Mutations in a nanobody directed at an MmcQ/YjbR family protein

The target was an MmcQ/YjbR family DNA-binding protein from an unclassified Phenylobacterium, possibly a single domain of it, and the binder was a nanobody of 114 residues. All structures and changes in binding described here were computed, and none was measured.

Target sequence: MTEAEFRALCLSFPDAVEGFNMGSTYFKANGKDLARLLGGGRAYFTGVPVEEVEMLVEAEPGTYWADNHYKNARCVVAQLEPLSAEVARGFLERRFRQVAKKAVLKAWEG

Starting nanobody: DVQLQESGGGLVQAGGSLRLSCAASGSVYSLDVMGWWRQAPGKEREFVARIFISRVSKLADSVKGRFTISIDSAENTLALQMNRLKPEDTAVYYCFAKGSSEYWGQGTQVTVSS

Structure prediction before any mutation:
Amino acid sequence: MTEAEFRALCLSFPDAVEGFNMGSTYFKANGKDLARLLGGGRAYFTGVPVEEVEMLVEAEPGTYWADNHYKNARCVVAQLEPLSAEVARGFLERRFRQVAKKAVLKAWEG
Amino acid sequence: DVQLQESGGGLVQAGGSLRLSCAASGSVYSLDVMGWWRQAPGKEREFVARIFISRVSKLADSVKGRFTISIDSAENTLALQMNRLKPEDTAVYYCFAKGSSEYWGQGTQVTVSS
Repeated sequence: MTEAEFRALCLSFPDAVEGFNMGSTYFKANGKDLARLLGGGRAYFTGVPVEEVEMLVEAEPGTYWADNHYKNARCVVAQLEPLSAEVARGFLERRFRQVAKKAVLKAWEG
Repeated sequence: DVQLQESGGGLVQAGGSLRLSCAASGSVYSLDVMGWWRQAPGKEREFVARIFISRVSKLADSVKGRFTISIDSAENTLALQMNRLKPEDTAVYYCFAKGSSEYWGQGTQVTVSS
């Protein structure tokens, strides 16, 4: 997927806000990190189980890698170009459920 | 809470195939991983396969190349395709799911005759 498509997907979540910091675009929900655009067609996902991060990097090292820069074992960096919208949405929905207030989540789930 | 219901077990001849299904209901969006474990009579329960939200998966060495794990997100259904079945694959197969809590199905019997 493209950076523009990823941005639109992040902003589709309730109360999602976009910001900029040190050359990166970040997306927050309920004051917490939802995801980031790192530049160069790369995205940062958080709230990912450590085992899942390890398996992703092992299985697809050209697409995913662990990023020690943020010192967060529960995160993975991904190349957006080979990444499907379905998979990206899965990462974002899981993180959104981790950070959203209960009332917002209930309304969003419908 | 999450409820898991297995189906698709049965009796099959060696070399045959079966497809197990696990329907998940309840708080399914809180899950990180789903998978399959199995237990043969007199043995400890052993890992078979698991799959994460990202679709990355792992299979036990004993079933690699014969089994495939998948999720149908439209139906919230986990599947295990089992090909080239062997008598040693005979066991009760349990659907497993984990998020903040662990959930188990009741199990489905798979019997592979020689």

Residues are numbered sequentially along each chain, without an antibody numbering scheme. The site was largely helical, with the target's nonpolar M55, L56, V87, G90, F91 and loop residue P49 lying among the acidic E51, E52, E86 and E93 and the basic R94 and R97. The starting nanobody met it with Y29 and D32 of CDR1, and with R50 and F52 through V56 of CDR2. Each mutant was built on and compared with the best design so far, termed the reference.

(1) Against the target, the Y29→W, D32→Q mutant was predicted to perform better than the starting design. In CDR1, Y29 had rested on target R97, whereas the larger indole lay against G90 and E93. Q32 kept the contact with target P49 but gave up the aspartate's salt bridge to R94. Covering the helix at a glycine, where no side chain intervenes, may have outweighed that loss, although the mutations were not tested separately. Both were carried forward.

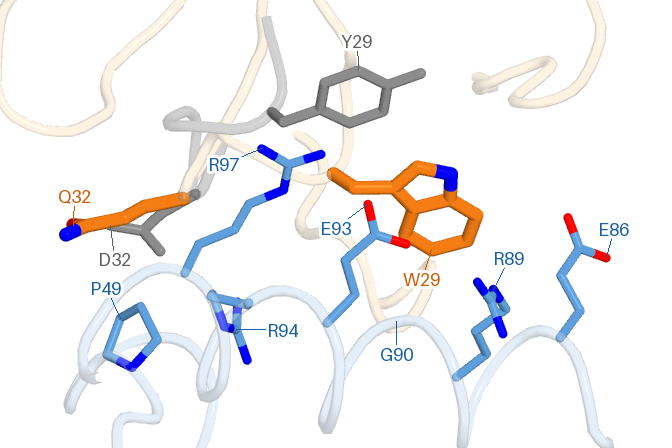
Y29→W and D32→Q near target P49, G90, E93, R94 and R97, with old side chains in gray, new ones in orange and target residues in blue. Here and below, any dashes link polar atoms that lie close in one sampled model; the discussion ignores those that don't recur across predictions.

(2) With W29→Y in CDR1 and S57→F in CDR2, predicted binding became far worse. W29 had covered target G90 and E93, while S57 only grazed M55, and the mutant could not be placed reliably on the target. The smaller ring at 29 may have contributed, but the starting design had accommodated tyrosine there, so this was at most a partial explanation.

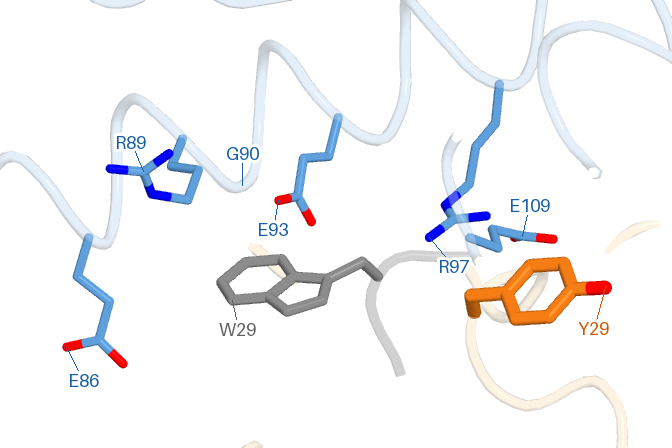
W29→Y beside target G90, E93 and R97.

(3) Carrying S27→Q, S54→L and R55→N, the binder was expected to interact far more weakly than the reference, and no dependable complex emerged. S27 of CDR1 had merely brushed target E93 and R97. In CDR2, however, S54 had hydrogen-bonded to target E52, including through the backbone, and nestled against L56 and F91, while R55 had paired with E86. Leucine lacks the hydroxyl and asparagine the charge, so either loss could have been responsible.

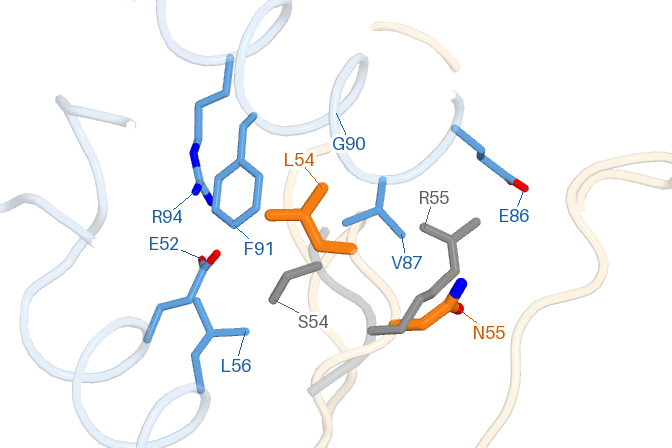
S54→L and R55→N among target E52, L56, E86 and F91.

(4) For the S30→T, L31→N, R55→I mutant, computed affinity was far lower, and the binding mode was uncertain. S30 and L31 of CDR1 had made only glancing contact with target R97 and R94, respectively. Isoleucine could not replace the salt bridge from R55 to target E86, which made it the most obvious suspect, though an effect on the shape of CDR1 remained possible.

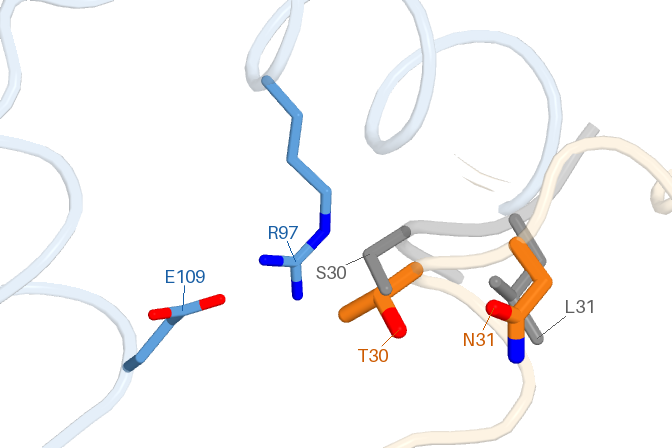
S30→T and L31→N near target R97 and E109.

(5) Together, S27→T, F52→Y and I53→A likely disfavored complex formation. T27 made no lasting target contact. In CDR2, Y52 retained the phenylalanine's packing on target E51, E52 and M55 and added a hydrogen bond to E51. A53 still reached target R94 but, unlike isoleucine, left G90 uncovered, and binder S73 lost its hydrogen bond to target E86. The new hydrogen bond apparently did not compensate for these losses.

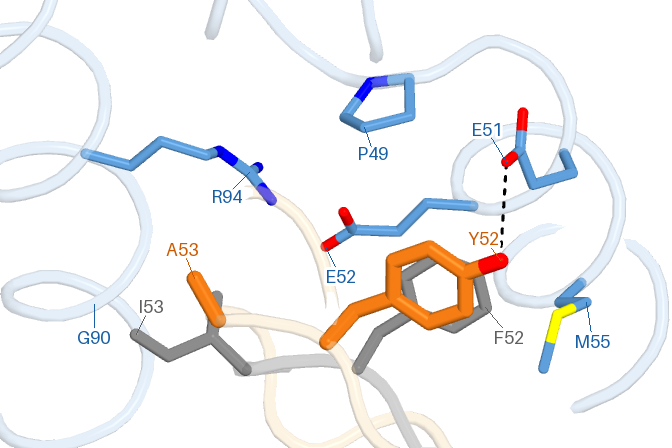
F52→Y and I53→A with target E51, E52, M55, G90 and R94.

(6) The L31→W, S57→I mutant performed far worse than the reference in the prediction, and had no trustworthy placement. L31 and S57 had been marginal to the interface, just reaching target R94 and M55, respectively. Both replacements added bulk that might have disturbed their loops, but the contacts did not explain the result.

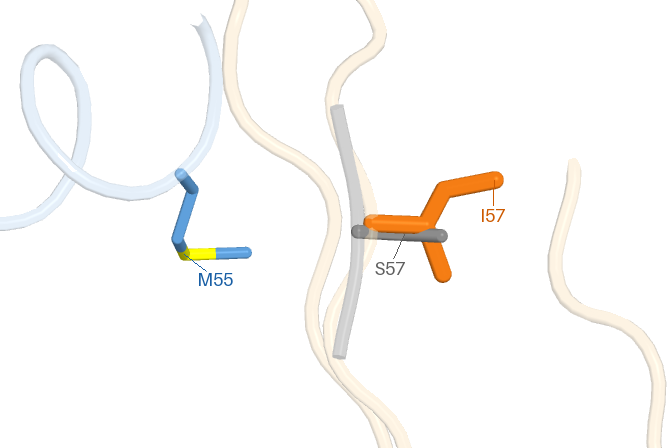
S57→I next to target M55.

(7) When S27→D was combined with K58→R, modelled binding became far worse, leaving the complex unresolved. S27 had skirted target E93 and R97, and K58 of CDR2 had skirted M55. Aspartate might have been repelled by E93, while arginine preserved the lysine's charge, but such slight contacts offered no firm explanation.

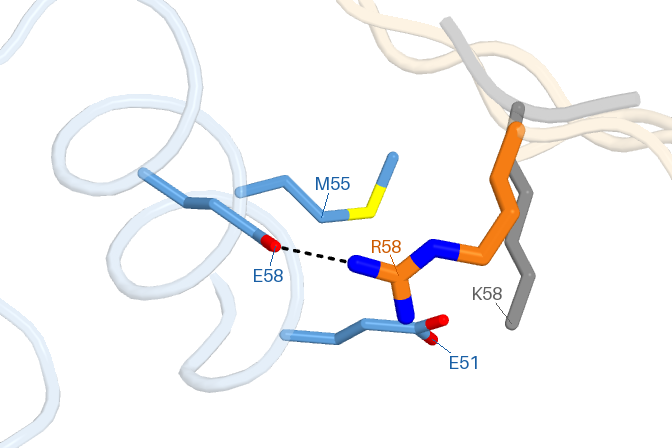
K58→R near target E51, M55 and E58.

(8) With S30→Q and R55→N, the predicted interaction was far weaker than that of the reference, and no convincing arrangement was found. S30 had contributed little at target R97, whereas the shorter, neutral asparagine could not reproduce the ion pair between R55 and target E86. Alongside mutants 3 and 4, this pointed to a need for that charge, although R55 was never changed alone.

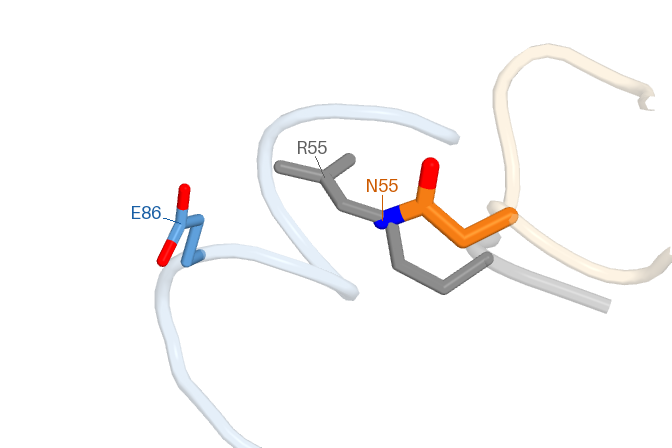
R55→N opposite target E86.

(9) The S54→N, K58→I mutant had far lower predicted affinity, and its position on the target was doubtful. K58 had only edged target M55, but S54 had been closely fitted against E52, L56 and F91. Asparagine can form hydrogen bonds, so if this mutation was the cause, polarity alone was insufficient and the small size of serine probably mattered.

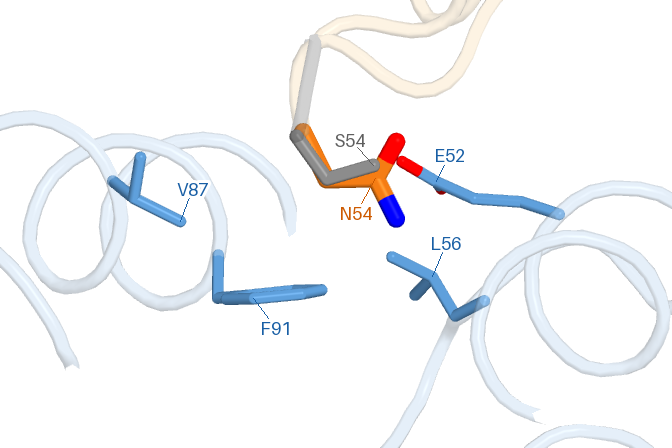
S54→N with target E52, L56, V87 and F91, the two binders superposed.

(10) The combination of V33→N, R50→Y and S57→F likely favored complex formation, and by a large margin. In CDR2, Y50 exchanged the arginine's salt bridge to target E51 for a hydrogen bond, kept the packing there and extended it to M55. A ring with a hydroxyl seemed well suited to neighboring nonpolar and acidic residues, although its effect was not isolated. Position 33 in CDR1 stayed clear of the target, F57 only grazed M55, and binder S73 lost its hydrogen bond to target E86. Evidently neither that loss nor F57, also present in mutant 2, was prohibitive. All three mutations entered the reference.

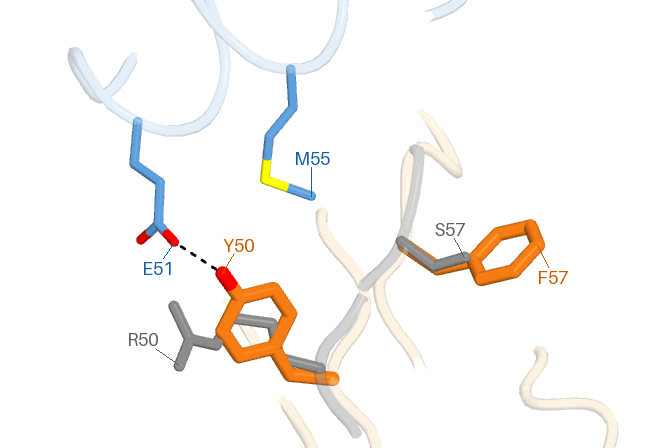
R50→Y and S57→F beside target E51 and M55.

(11) Against the target, the V56→L, K58→I mutant was computed to perform far worse than the new reference. V56 had sat on target M55 and L56, with K58 at the fringe of M55. The binder now adopted a different orientation, with its L56 on target V87 and F91 and its I58 on V87. The longer leucine may have fitted the original position poorly, though K58→I had also been part of mutant 9 and could have been responsible.

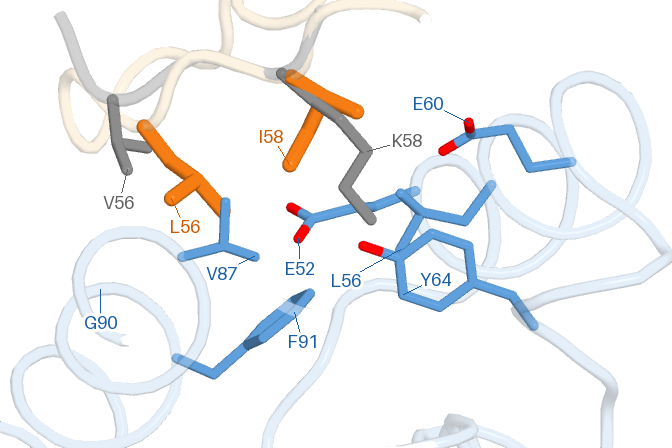
V56→L and K58→I near target L56, V87 and F91, the two binders superposed.

(12) With S30→M and I53→P, predicted binding improved. M30 lightly touched target R94, where serine had lightly touched R97, and P53 preserved the isoleucine's packing on G90 and R94. The contacts therefore changed too little to explain the gain. Proline may have stiffened CDR2 in a suitable conformation while still covering the glycine. Both mutations were retained.

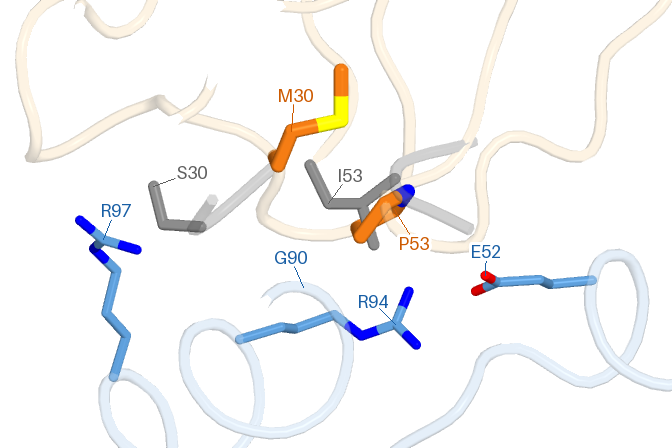
I53→P and S30→M with target G90, R94 and R97.

(13) Carrying S27→N, F52→H and P53→Y, the binder was expected to form a far weaker interaction, and its placement was unreliable. S27 had been peripheral, near target E109, but F52 had spread across P49, E51, E52 and M55, and P53 had lain on G90 and R94. Histidine offered a smaller, more polar ring, and tyrosine may have been too bulky against the helix.

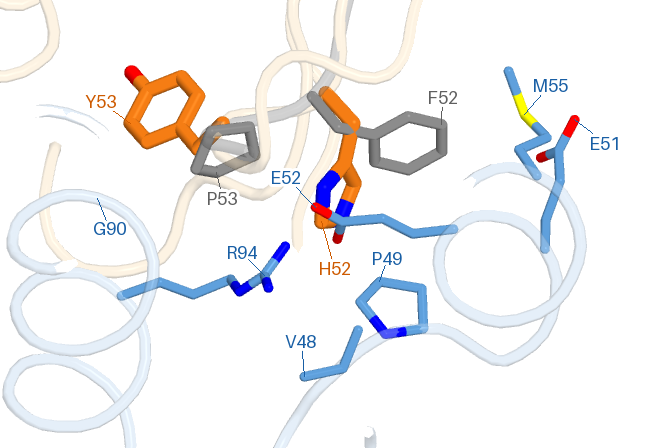
F52→H and P53→Y with target P49, E52, M55, G90 and R94, the two binders superposed.

(14) For Y50→R with S54→D, modelled affinity was far lower, and no credible complex was obtained. The reversion removed the tyrosine that had engaged target E51 and M55, although earlier designs had tolerated arginine. Aspartate at 54 would have brought a negative charge beside target E52 and the nonpolar L56 and F91, plausibly the greater penalty.

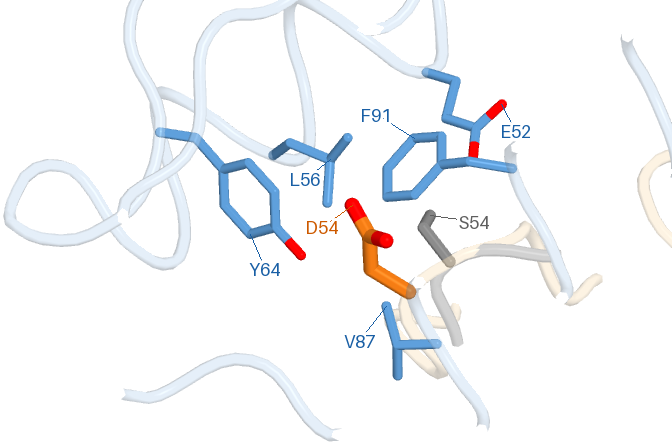
S54→D among target E52, L56 and F91, the two binders superposed.

(15) The pair S54→K and V56→D likely disfavored complex formation strongly, with no well-defined binding mode. Lysine complemented the charge of target E52 but was probably too long for the space serine had occupied by L56 and F91. Aspartate replaced the valine on target M55 and L56, where burying a charge would be costly.

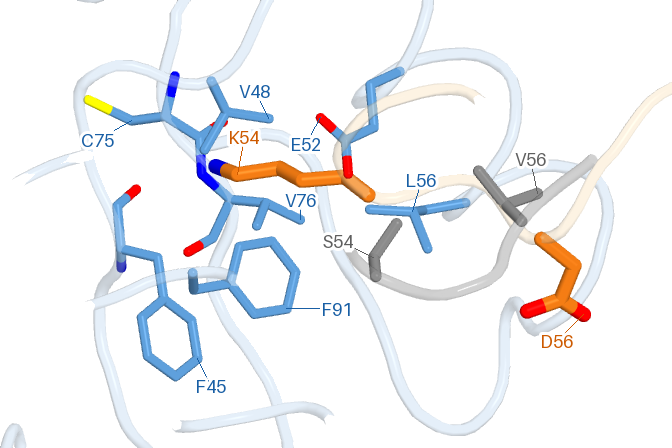
S54→K and V56→D near target E52, L56 and F91, the two binders superposed.

(16) The Q32→D, Y50→R, R55→G mutant was predicted to perform far worse than the reference. D32 still touched target P49 but did not recover its original salt bridge to R94. R50 regained its ion pair with target E51 while giving up M55, and G55 lost E86 entirely. Binder P53 also lost contact with target G90, as did S54 with L56, suggesting that CDR2 had loosened as a whole.

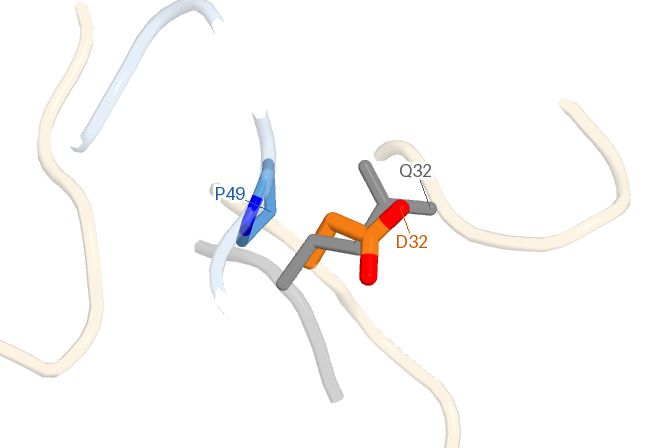
Q32→D beside target P49.

The best design overall was mutant 12, which carried Y29→W, S30→M, D32→Q, V33→N, R50→Y, I53→P and S57→F. It was predicted to bind far better than the starting nanobody, and its interface was modelled with confidence.

Final sequence: DVQLQESGGGLVQAGGSLRLSCAASGSVWMLQNMGWWRQAPGKEREFVAYIFPSRVFKLADSVKGRFTISIDSAENTLALQMNRLKPEDTAVYYCFAKGSSEYWGQGTQVTVSS

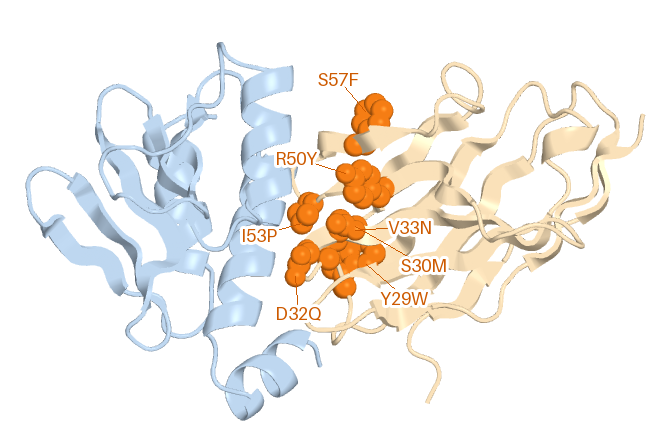
The final complex, with the target in pale blue, the binder in pale orange and side chains differing from the start as orange spheres.

Because the mutations came in groups, the preferences at individual positions remain inferences. The predictions favored an interface carried by CDR2: tyrosine at 50 to engage target E51 and M55, phenylalanine at 52 across P49, E51, E52 and M55, and a compact nonpolar residue at 53, with proline in the best design, to cover G90 and R94. They favored a small hydroxyl side chain at 54 for target E52, arginine at 55 for E86, and valine at 56 on M55 and L56. In CDR1, glutamine at 32 rested on target P49, while tryptophan at 29 accompanied an early gain but was not among the final design's main contacts.

The predictions argued against larger or charged residues at binder positions 54 and 56, loss of the positive charge at 55, and alanine or tyrosine at 53. They did not reward every salt bridge, since those from positions 32 and 50 were surrendered in improved designs. What they favored was close nonpolar packing on the target's helices, with well-placed polar partners for E51, E52 and E86.